# A nanobody against holo-[acyl-carrier-protein] synthase

The surface covered by the binder on holo-[acyl-carrier-protein] synthase from Kocuria was a largely helical patch of leucines and aromatic rings, bordered by charged residues and a glycine-rich loop. The binder was a nanobody, which reached this surface through its variable loops, CDR1, CDR2 and CDR3. All structures and effects described here were computed, not measured.

Target sequence: MTVREPQAELVRVGVDLVETEKLARLAERFPDRLLDLFTAAELAYALRGGRRKGERLAARFAAKEAAFKALGTGMSRGVGWTEIGIERELSGRPRLELTGRAAATAARLGLTGADVSLSHTRDYAIAHVVLYAAASERGTTAAPAPPCGPSRWGAPVPDAPAATTTS

Starting nanobody sequence: QVQLQESGGGLVQAGGSLRLSCAASGRTFLINRMGWYRQAPGKERELVATIIWTGRTNYADSVRGRFTIARDNAKNTVYLQMNSLNPEDTAVYYCNALYFNERVFTFEDYWGQGTQVTVSS

Numbering is sequential along each chain and follows no antibody scheme. Each variant was compared with the parent sequence, meaning the best design up to that point.

## CDR3 and the helical face

The first variant changed the binder's threonine 106 to leucine and aspartate 109 to asparagine, and was flagged for a large predicted loss of affinity. Thr106 had only brushed the target's Leu26, Arg29 and Phe30, while Asp109 had formed a salt bridge with the target's Arg33. The variant could not be placed on the target with confidence. Losing the charge pair was a plausible cause, but neither change was tested alone.

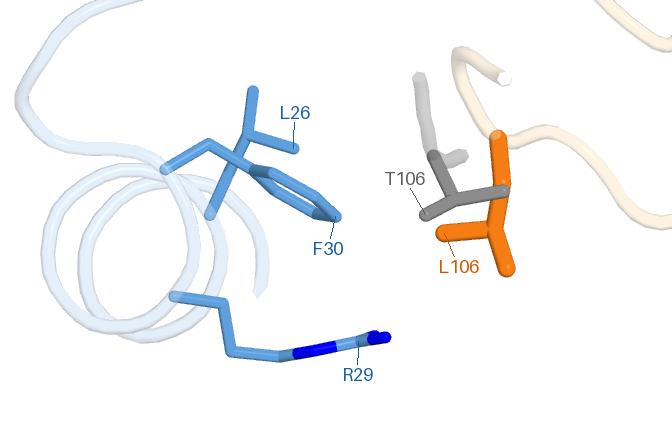
Threonine 106 to leucine, overlaid on the parent's pose, with the old side chain gray, the new one orange and the target's Leu26, Arg29 and Phe30 blue. Dashes in these pictures mark polar contacts in a single prediction; some don't hold up in repeat predictions, and the text doesn't count them.

The binder with phenylalanine 29 to tyrosine, glycine 55 to alanine and phenylalanine 107 to tyrosine was predicted to fall far short of the parent sequence. Its Phe29 had rested on the target's Ser76, and Gly55 had made no lasting contact. Phe107 had lain against the target's Leu26, Phe30, Arg33 and Leu37, mostly nonpolar surroundings for a new hydroxyl. No reliable pose emerged.

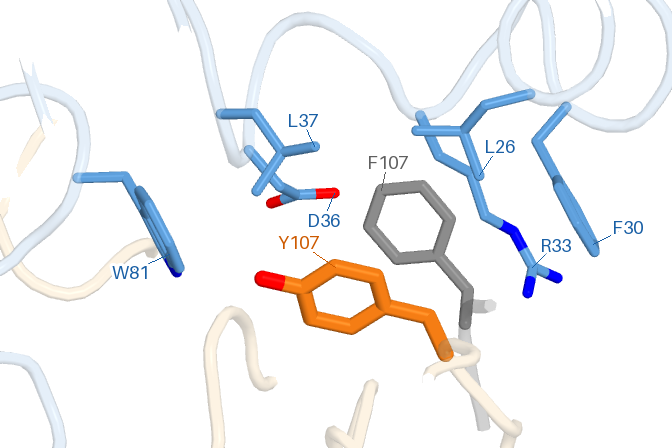
Phenylalanine 107 to tyrosine, overlaid on the parent's pose beside the target's Leu26, Phe30, Arg33 and Leu37.

Changing isoleucine 31 to leucine, arginine 33 to lysine and phenylalanine 100 to tyrosine appeared severely detrimental to predicted binding. Ile31 had no regular partner. The binder's Arg33 had paired with the target's Asp36, despite lying near the target's own Arg33, and Phe100 had nestled among the target's Leu26, Leu37, Phe61 and Trp81. With no dependable pose, the effects could not be separated.

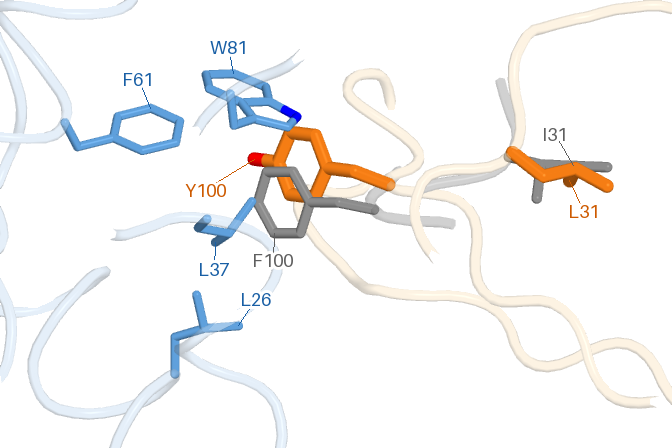
Phenylalanine 100 to tyrosine and isoleucine 31 to leucine, overlaid on the parent's pose with the target's Leu26, Leu37, Phe61 and Trp81.

The phenylalanine 105 to leucine variant, modelled with the target, seemed a much weaker binder. The ring had covered the target's Lys22, Leu23, Leu26 and Phe61, and without it the placement became uncertain. Because leucine is also hydrophobic, this single change suggested that the site needed a ring's size or flat shape.

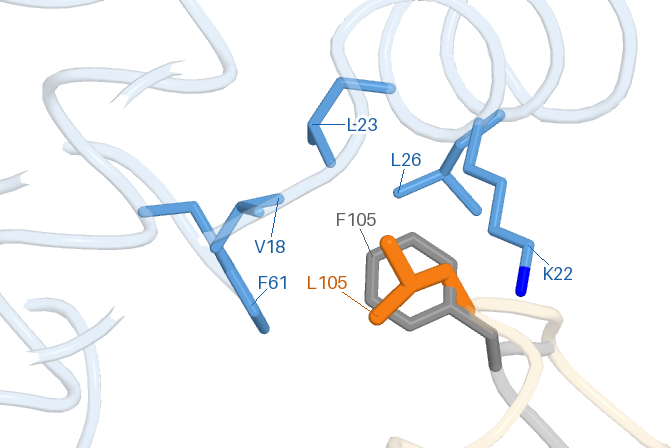
Phenylalanine 105 to leucine beside the target's Val18, Lys22, Leu23, Leu26 and Phe61.

With isoleucine 31 to valine, arginine 33 to methionine and phenylalanine 107 to threonine, the target was expected to be held far more weakly. No convincing complex formed. Methionine could not sustain the salt bridge to the target's Asp36, and threonine offered little of the surface that Phe107 had presented. Either might have mattered more than shortening Ile31.

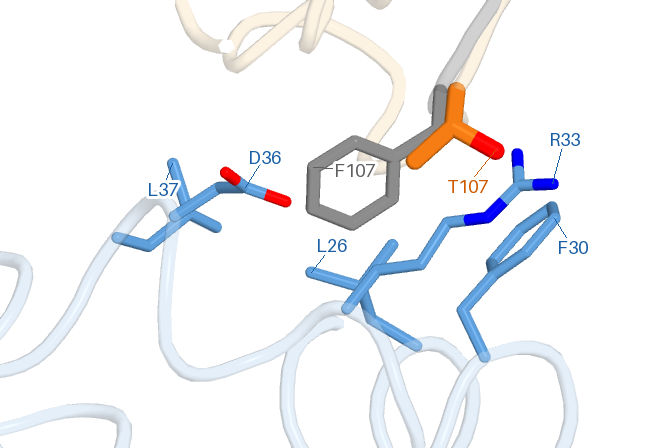
Phenylalanine 107 to threonine, overlaid on the parent's pose near the target's Leu26, Phe30, Arg33 and Leu37.

Changing phenylalanine 100 to asparagine, phenylalanine 105 to tyrosine and phenylalanine 107 to proline was likely a major setback for predicted affinity. All three rings had gathered around the target's Leu26, and the variant had no trustworthy pose. A polar amide at 100 and a backbone-constraining proline at 107 could each have disrupted this cluster, so little was learned about Tyr105.

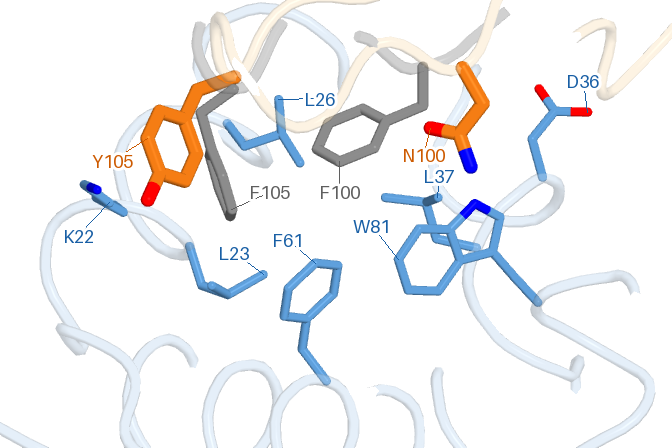
Phenylalanine 105 to tyrosine and phenylalanine 100 to asparagine, overlaid on the parent's pose with the target's Leu23, Leu26, Leu37 and Phe61.

## The rim and the Phe30 side of the patch

Phenylalanine 29 to valine, threonine 106 to phenylalanine and aspartate 109 to serine together raised a flag for a steep predicted drop in affinity. The changes shrank the side chain facing the target's Ser76, added bulk near its Arg29 and removed the charge paired with its Arg33. The binding position was left unresolved, and no single cause could be assigned.

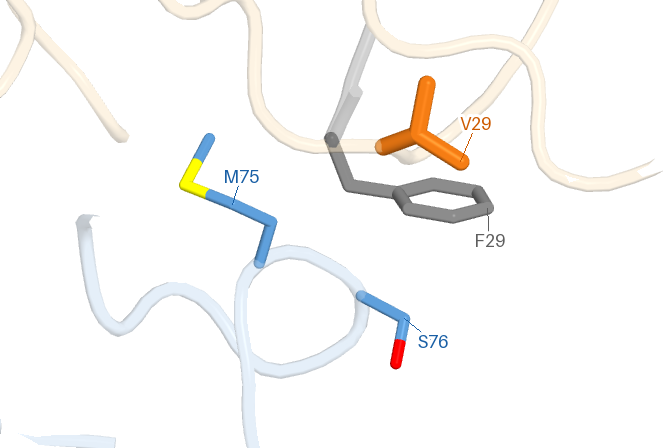
Phenylalanine 29 to valine, overlaid on the parent's pose near the target's Met75 and Ser76.

The binder with isoleucine 31 to tryptophan, threonine 54 to aspartate and threonine 106 to lysine greatly underperformed the parent sequence in the prediction. Thr54 had touched the target's Glu83. Asp54 and Lys106 might each have met a like charge, at the target's Glu83 and Arg29 respectively, and Trp31 added considerable bulk. Without a credible pose, these remained guesses.

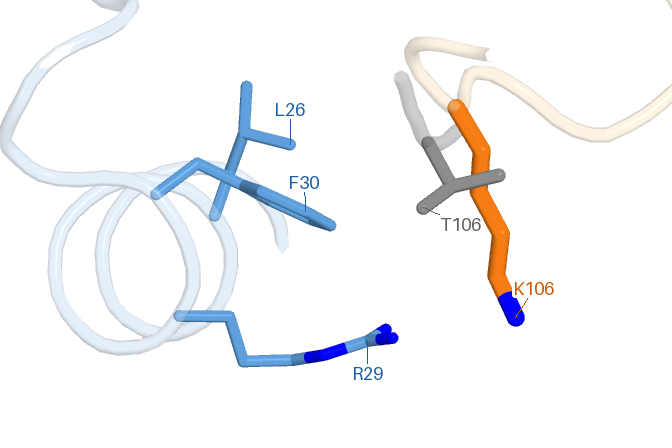
Threonine 106 to lysine, overlaid on the parent's pose beside the target's Leu26, Arg29 and Phe30.

Phenylalanine 107 to tyrosine, now made alone, appeared highly detrimental to computed binding. One added hydroxyl left the binder without a settled position, perhaps because a polar ring tip fitted poorly among the target's Leu26, Phe30 and Leu37. This change was enough to account for the second variant's result.

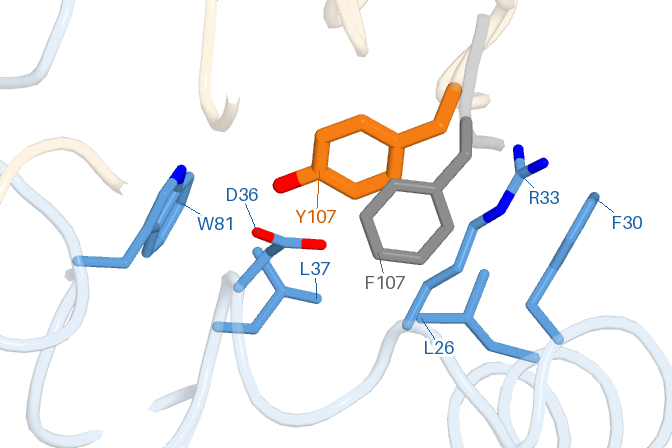
Phenylalanine 107 to tyrosine, overlaid on the parent's pose with the target's Leu26, Phe30, Arg33, Asp36 and Leu37.

## The glycine-rich loop and the Phe61 region

The tryptophan 53 to lysine variant, modelled in the complex, seemed a stronger binder. This CDR2 tryptophan had spread across the target's Gly78, Val79, Gly80, Glu83 and Arg101, whereas lysine touched only Gly78. The reduced contact did not explain the gain, although a flexible, charged side chain may have suited this polar edge. The variant became the parent sequence.

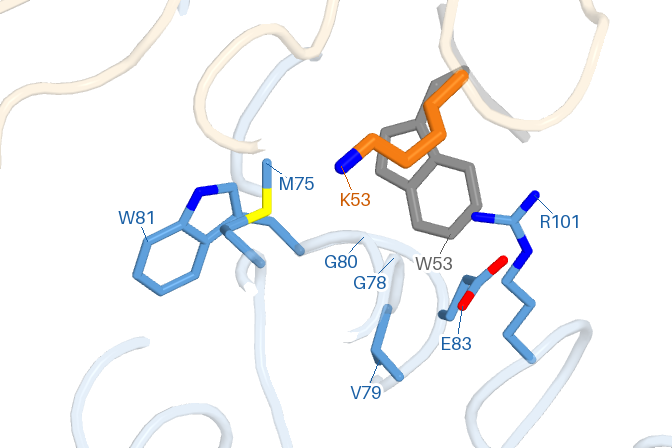
Tryptophan 53 to lysine beside the target's Gly78, Val79, Gly80, Glu83 and Arg101.

With phenylalanine 100 to tyrosine and glutamate 102 to arginine, the target was predicted to be held more weakly. Tyr100 kept the contacts with the target's Leu26, Leu37 and Phe61 and reached Trp81, while Arg102 turned a like-charge approach to the target's Glu65 into a salt bridge. However, the binder's Lys53, Thr54 and Phe105 lost touch with Gly78, Glu83 and Leu26 respectively. The local gains may have come at the cost of the wider fit.

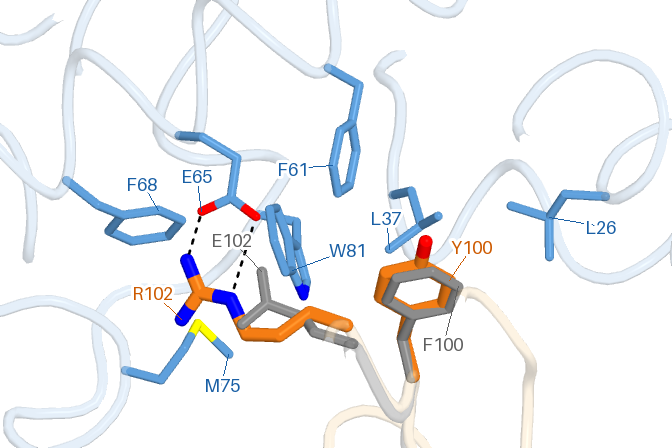
Phenylalanine 100 to tyrosine and glutamate 102 to arginine near the target's Leu26, Leu37, Phe61, Glu65 and Trp81.

Phenylalanine 100 to isoleucine was likely a serious setback for modelled binding. The ring had fitted against the target's Leu26, Leu37 and Phe61, and its replacement yielded no reliable complex. Isoleucine is hydrophobic but branches next to the backbone, which may have given it the wrong shape for this site.

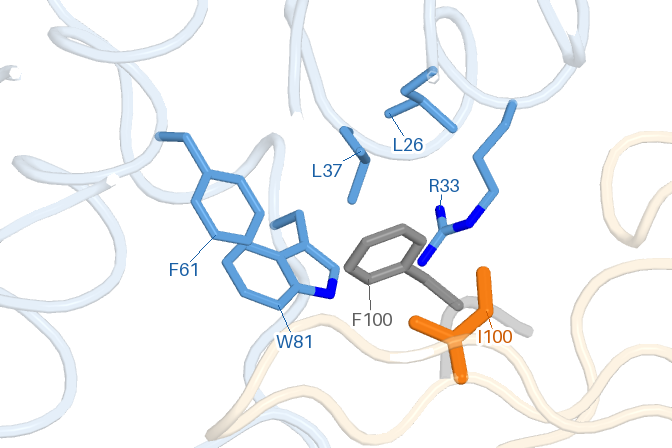
Phenylalanine 100 to isoleucine beside the target's Leu26, Leu37, Phe61 and Trp81.

Phenylalanine 29 to tryptophan, glutamate 102 to lysine and phenylalanine 105 to tyrosine were flagged as leaving predicted affinity about the same. Trp29 still lay on the target's Ser76, and Lys102 formed a salt bridge with its Glu65. Tyr105 stayed against the target's Lys22, Leu23 and Phe61, exchanging Leu26 for Val18. Another aromatic ring thus seemed tolerable at 105, but pairing with Glu65 again brought no net gain. The parent sequence was retained.

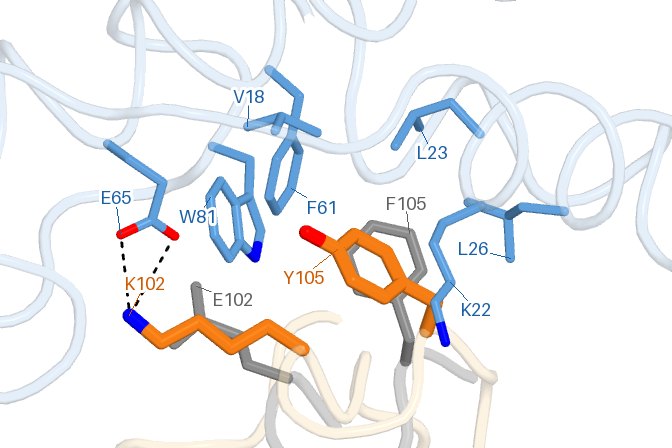
Phenylalanine 105 to tyrosine and glutamate 102 to lysine near the target's Val18, Lys22, Leu23, Phe61 and Glu65.

## The surface around Asp36 and Trp81

The binder with asparagine 32 to threonine, threonine 54 to aspartate and phenylalanine 107 to tryptophan was predicted to outbind the parent sequence by a wide margin. Asn32 had touched the target's Met75, whereas Thr32 hydrogen-bonded to its Asp36. Asp54 formed a hydrogen bond with the target's Thr82, and Trp107 preserved the phenylalanine's contacts using a larger ring system without a hydroxyl.

Elsewhere, the binder's Arg33 bonded to the backbone of the target's Asp32, Ile52 settled against the target's Leu35 and Asp36, and Lys53 left Gly78. The added hydrogen bonds may have secured the edge of the hydrophobic patch, though no change could be credited alone. All three were carried forward.

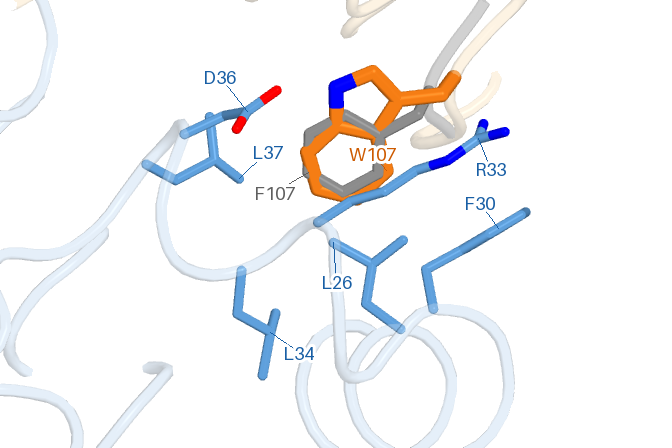
Phenylalanine 107 to tryptophan among the target's Leu26, Phe30, Arg33, Leu34 and Leu37.

Phenylalanine 100 to leucine with glutamate 102 to threonine appeared beneficial to predicted binding. Leucine, which branches farther from the backbone than isoleucine, kept the contacts with the target's Leu26, Leu37 and Phe61. Thr102 only grazed Phe61 and removed the negative charge near the target's Glu65. The binder's Thr32 and Lys53 now reached the target's Trp81, and Lys53 also met Val79, while contacts with Met75 and Leu35 were lost. The smaller side chains may have let the binder reseat itself, and both entered the parent sequence.

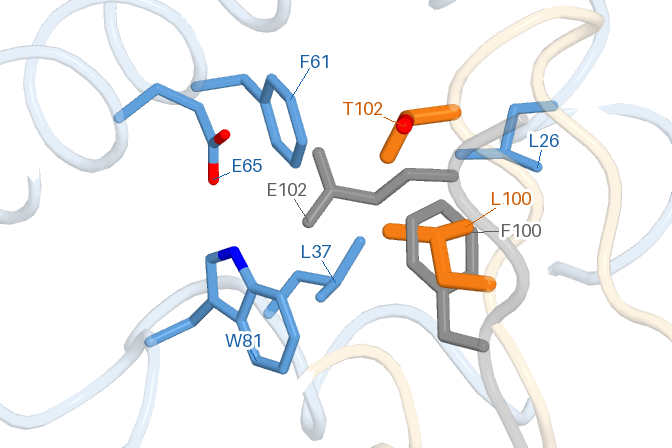
Phenylalanine 100 to leucine and glutamate 102 to threonine near the target's Leu26, Leu37, Phe61, Glu65 and Trp81.

The variant with threonine 32 to asparagine, threonine 102 to glutamate and aspartate 109 to asparagine seemed a far weaker binder when modelled. It replaced the side chain bonded to the target's Asp36, restored the acid that had faced its Glu65 and removed the charge paired with its Arg33. Any of these might have contributed to the lack of a well-defined pose.

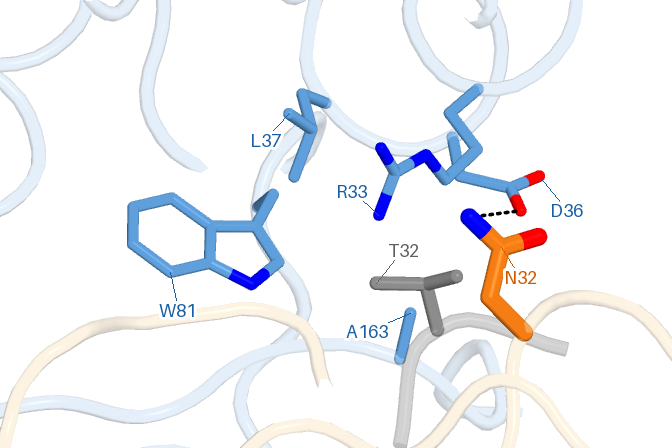
Threonine 32 to asparagine near the target's Arg33, Asp36, Leu37 and Trp81.

With leucine 30 to valine, the target was expected to be held much more weakly. Leu30 had only skimmed the target's Trp81, and valine made no consistent contact. The binder's framework Arg71 also ceased to lie near the target's Arg101. These small differences did not explain so large a loss, though Leu30 may have helped to shape CDR1.

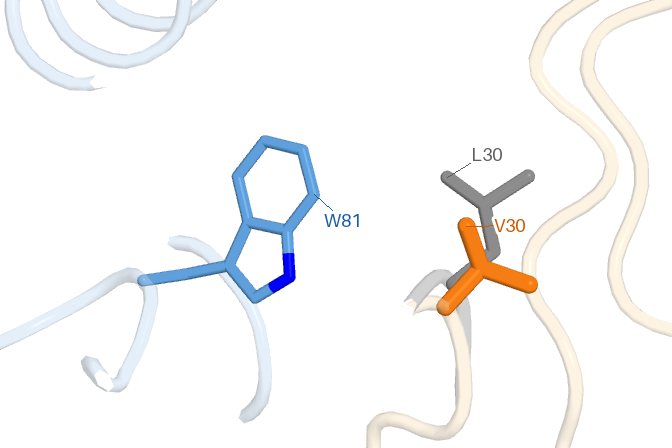
Leucine 30 to valine near the target's Trp81.

## The interface as a whole

The best design carried Thr32, Lys53, Asp54, Leu100, Thr102 and Trp107. Its interface was modelled with confidence, and it was predicted to bind far better than the starting nanobody.

Final nanobody sequence: QVQLQESGGGLVQAGGSLRLSCAASGRTFLITRMGWYRQAPGKERELVATIIKDGRTNYADSVRGRFTIARDNAKNTVYLQMNSLNPEDTAVYYCNALYLNTRVFTWEDYWGQGTQVTVSS

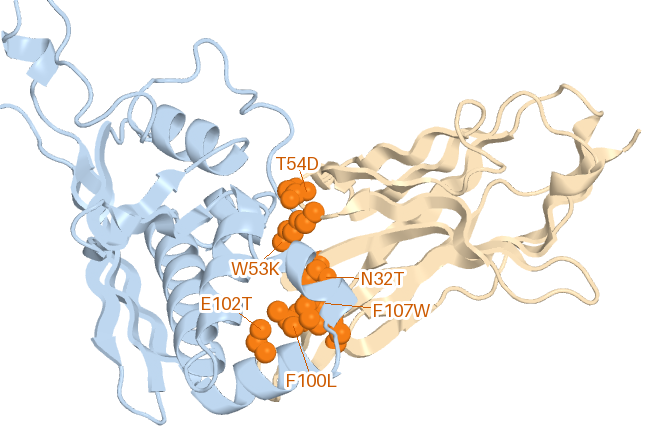
The final complex, with the target pale blue, the binder pale orange and side chains that differ from the start as orange spheres.

The predictions favored a closely fitted hydrophobic CDR3 around the target's Leu26, Phe30, Leu37 and Phe61. In the binder, that meant leucine or phenylalanine at 100, an aromatic ring at 105, and tryptophan or phenylalanine at 107.

Around this core, they favored polar partners: the binder's Thr32 and Arg33 for the target's Asp36, Asp54 for its Thr82, Thr106 for its Arg29 and Asp109 for its Arg33. A small neutral residue served at 102, where salt bridges to the target's Glu65 brought no net benefit. Support for these choices came only from combined changes, whereas the preference for lysine over tryptophan at 53 was shown alone.

The clearest things to avoid, each predicted to be very costly by itself, were valine at 30, isoleucine at 100, leucine at 105 and tyrosine at 107. On this surface, the predictions favored a precise side-chain shape, and chemical similarity alone did not make a change safe.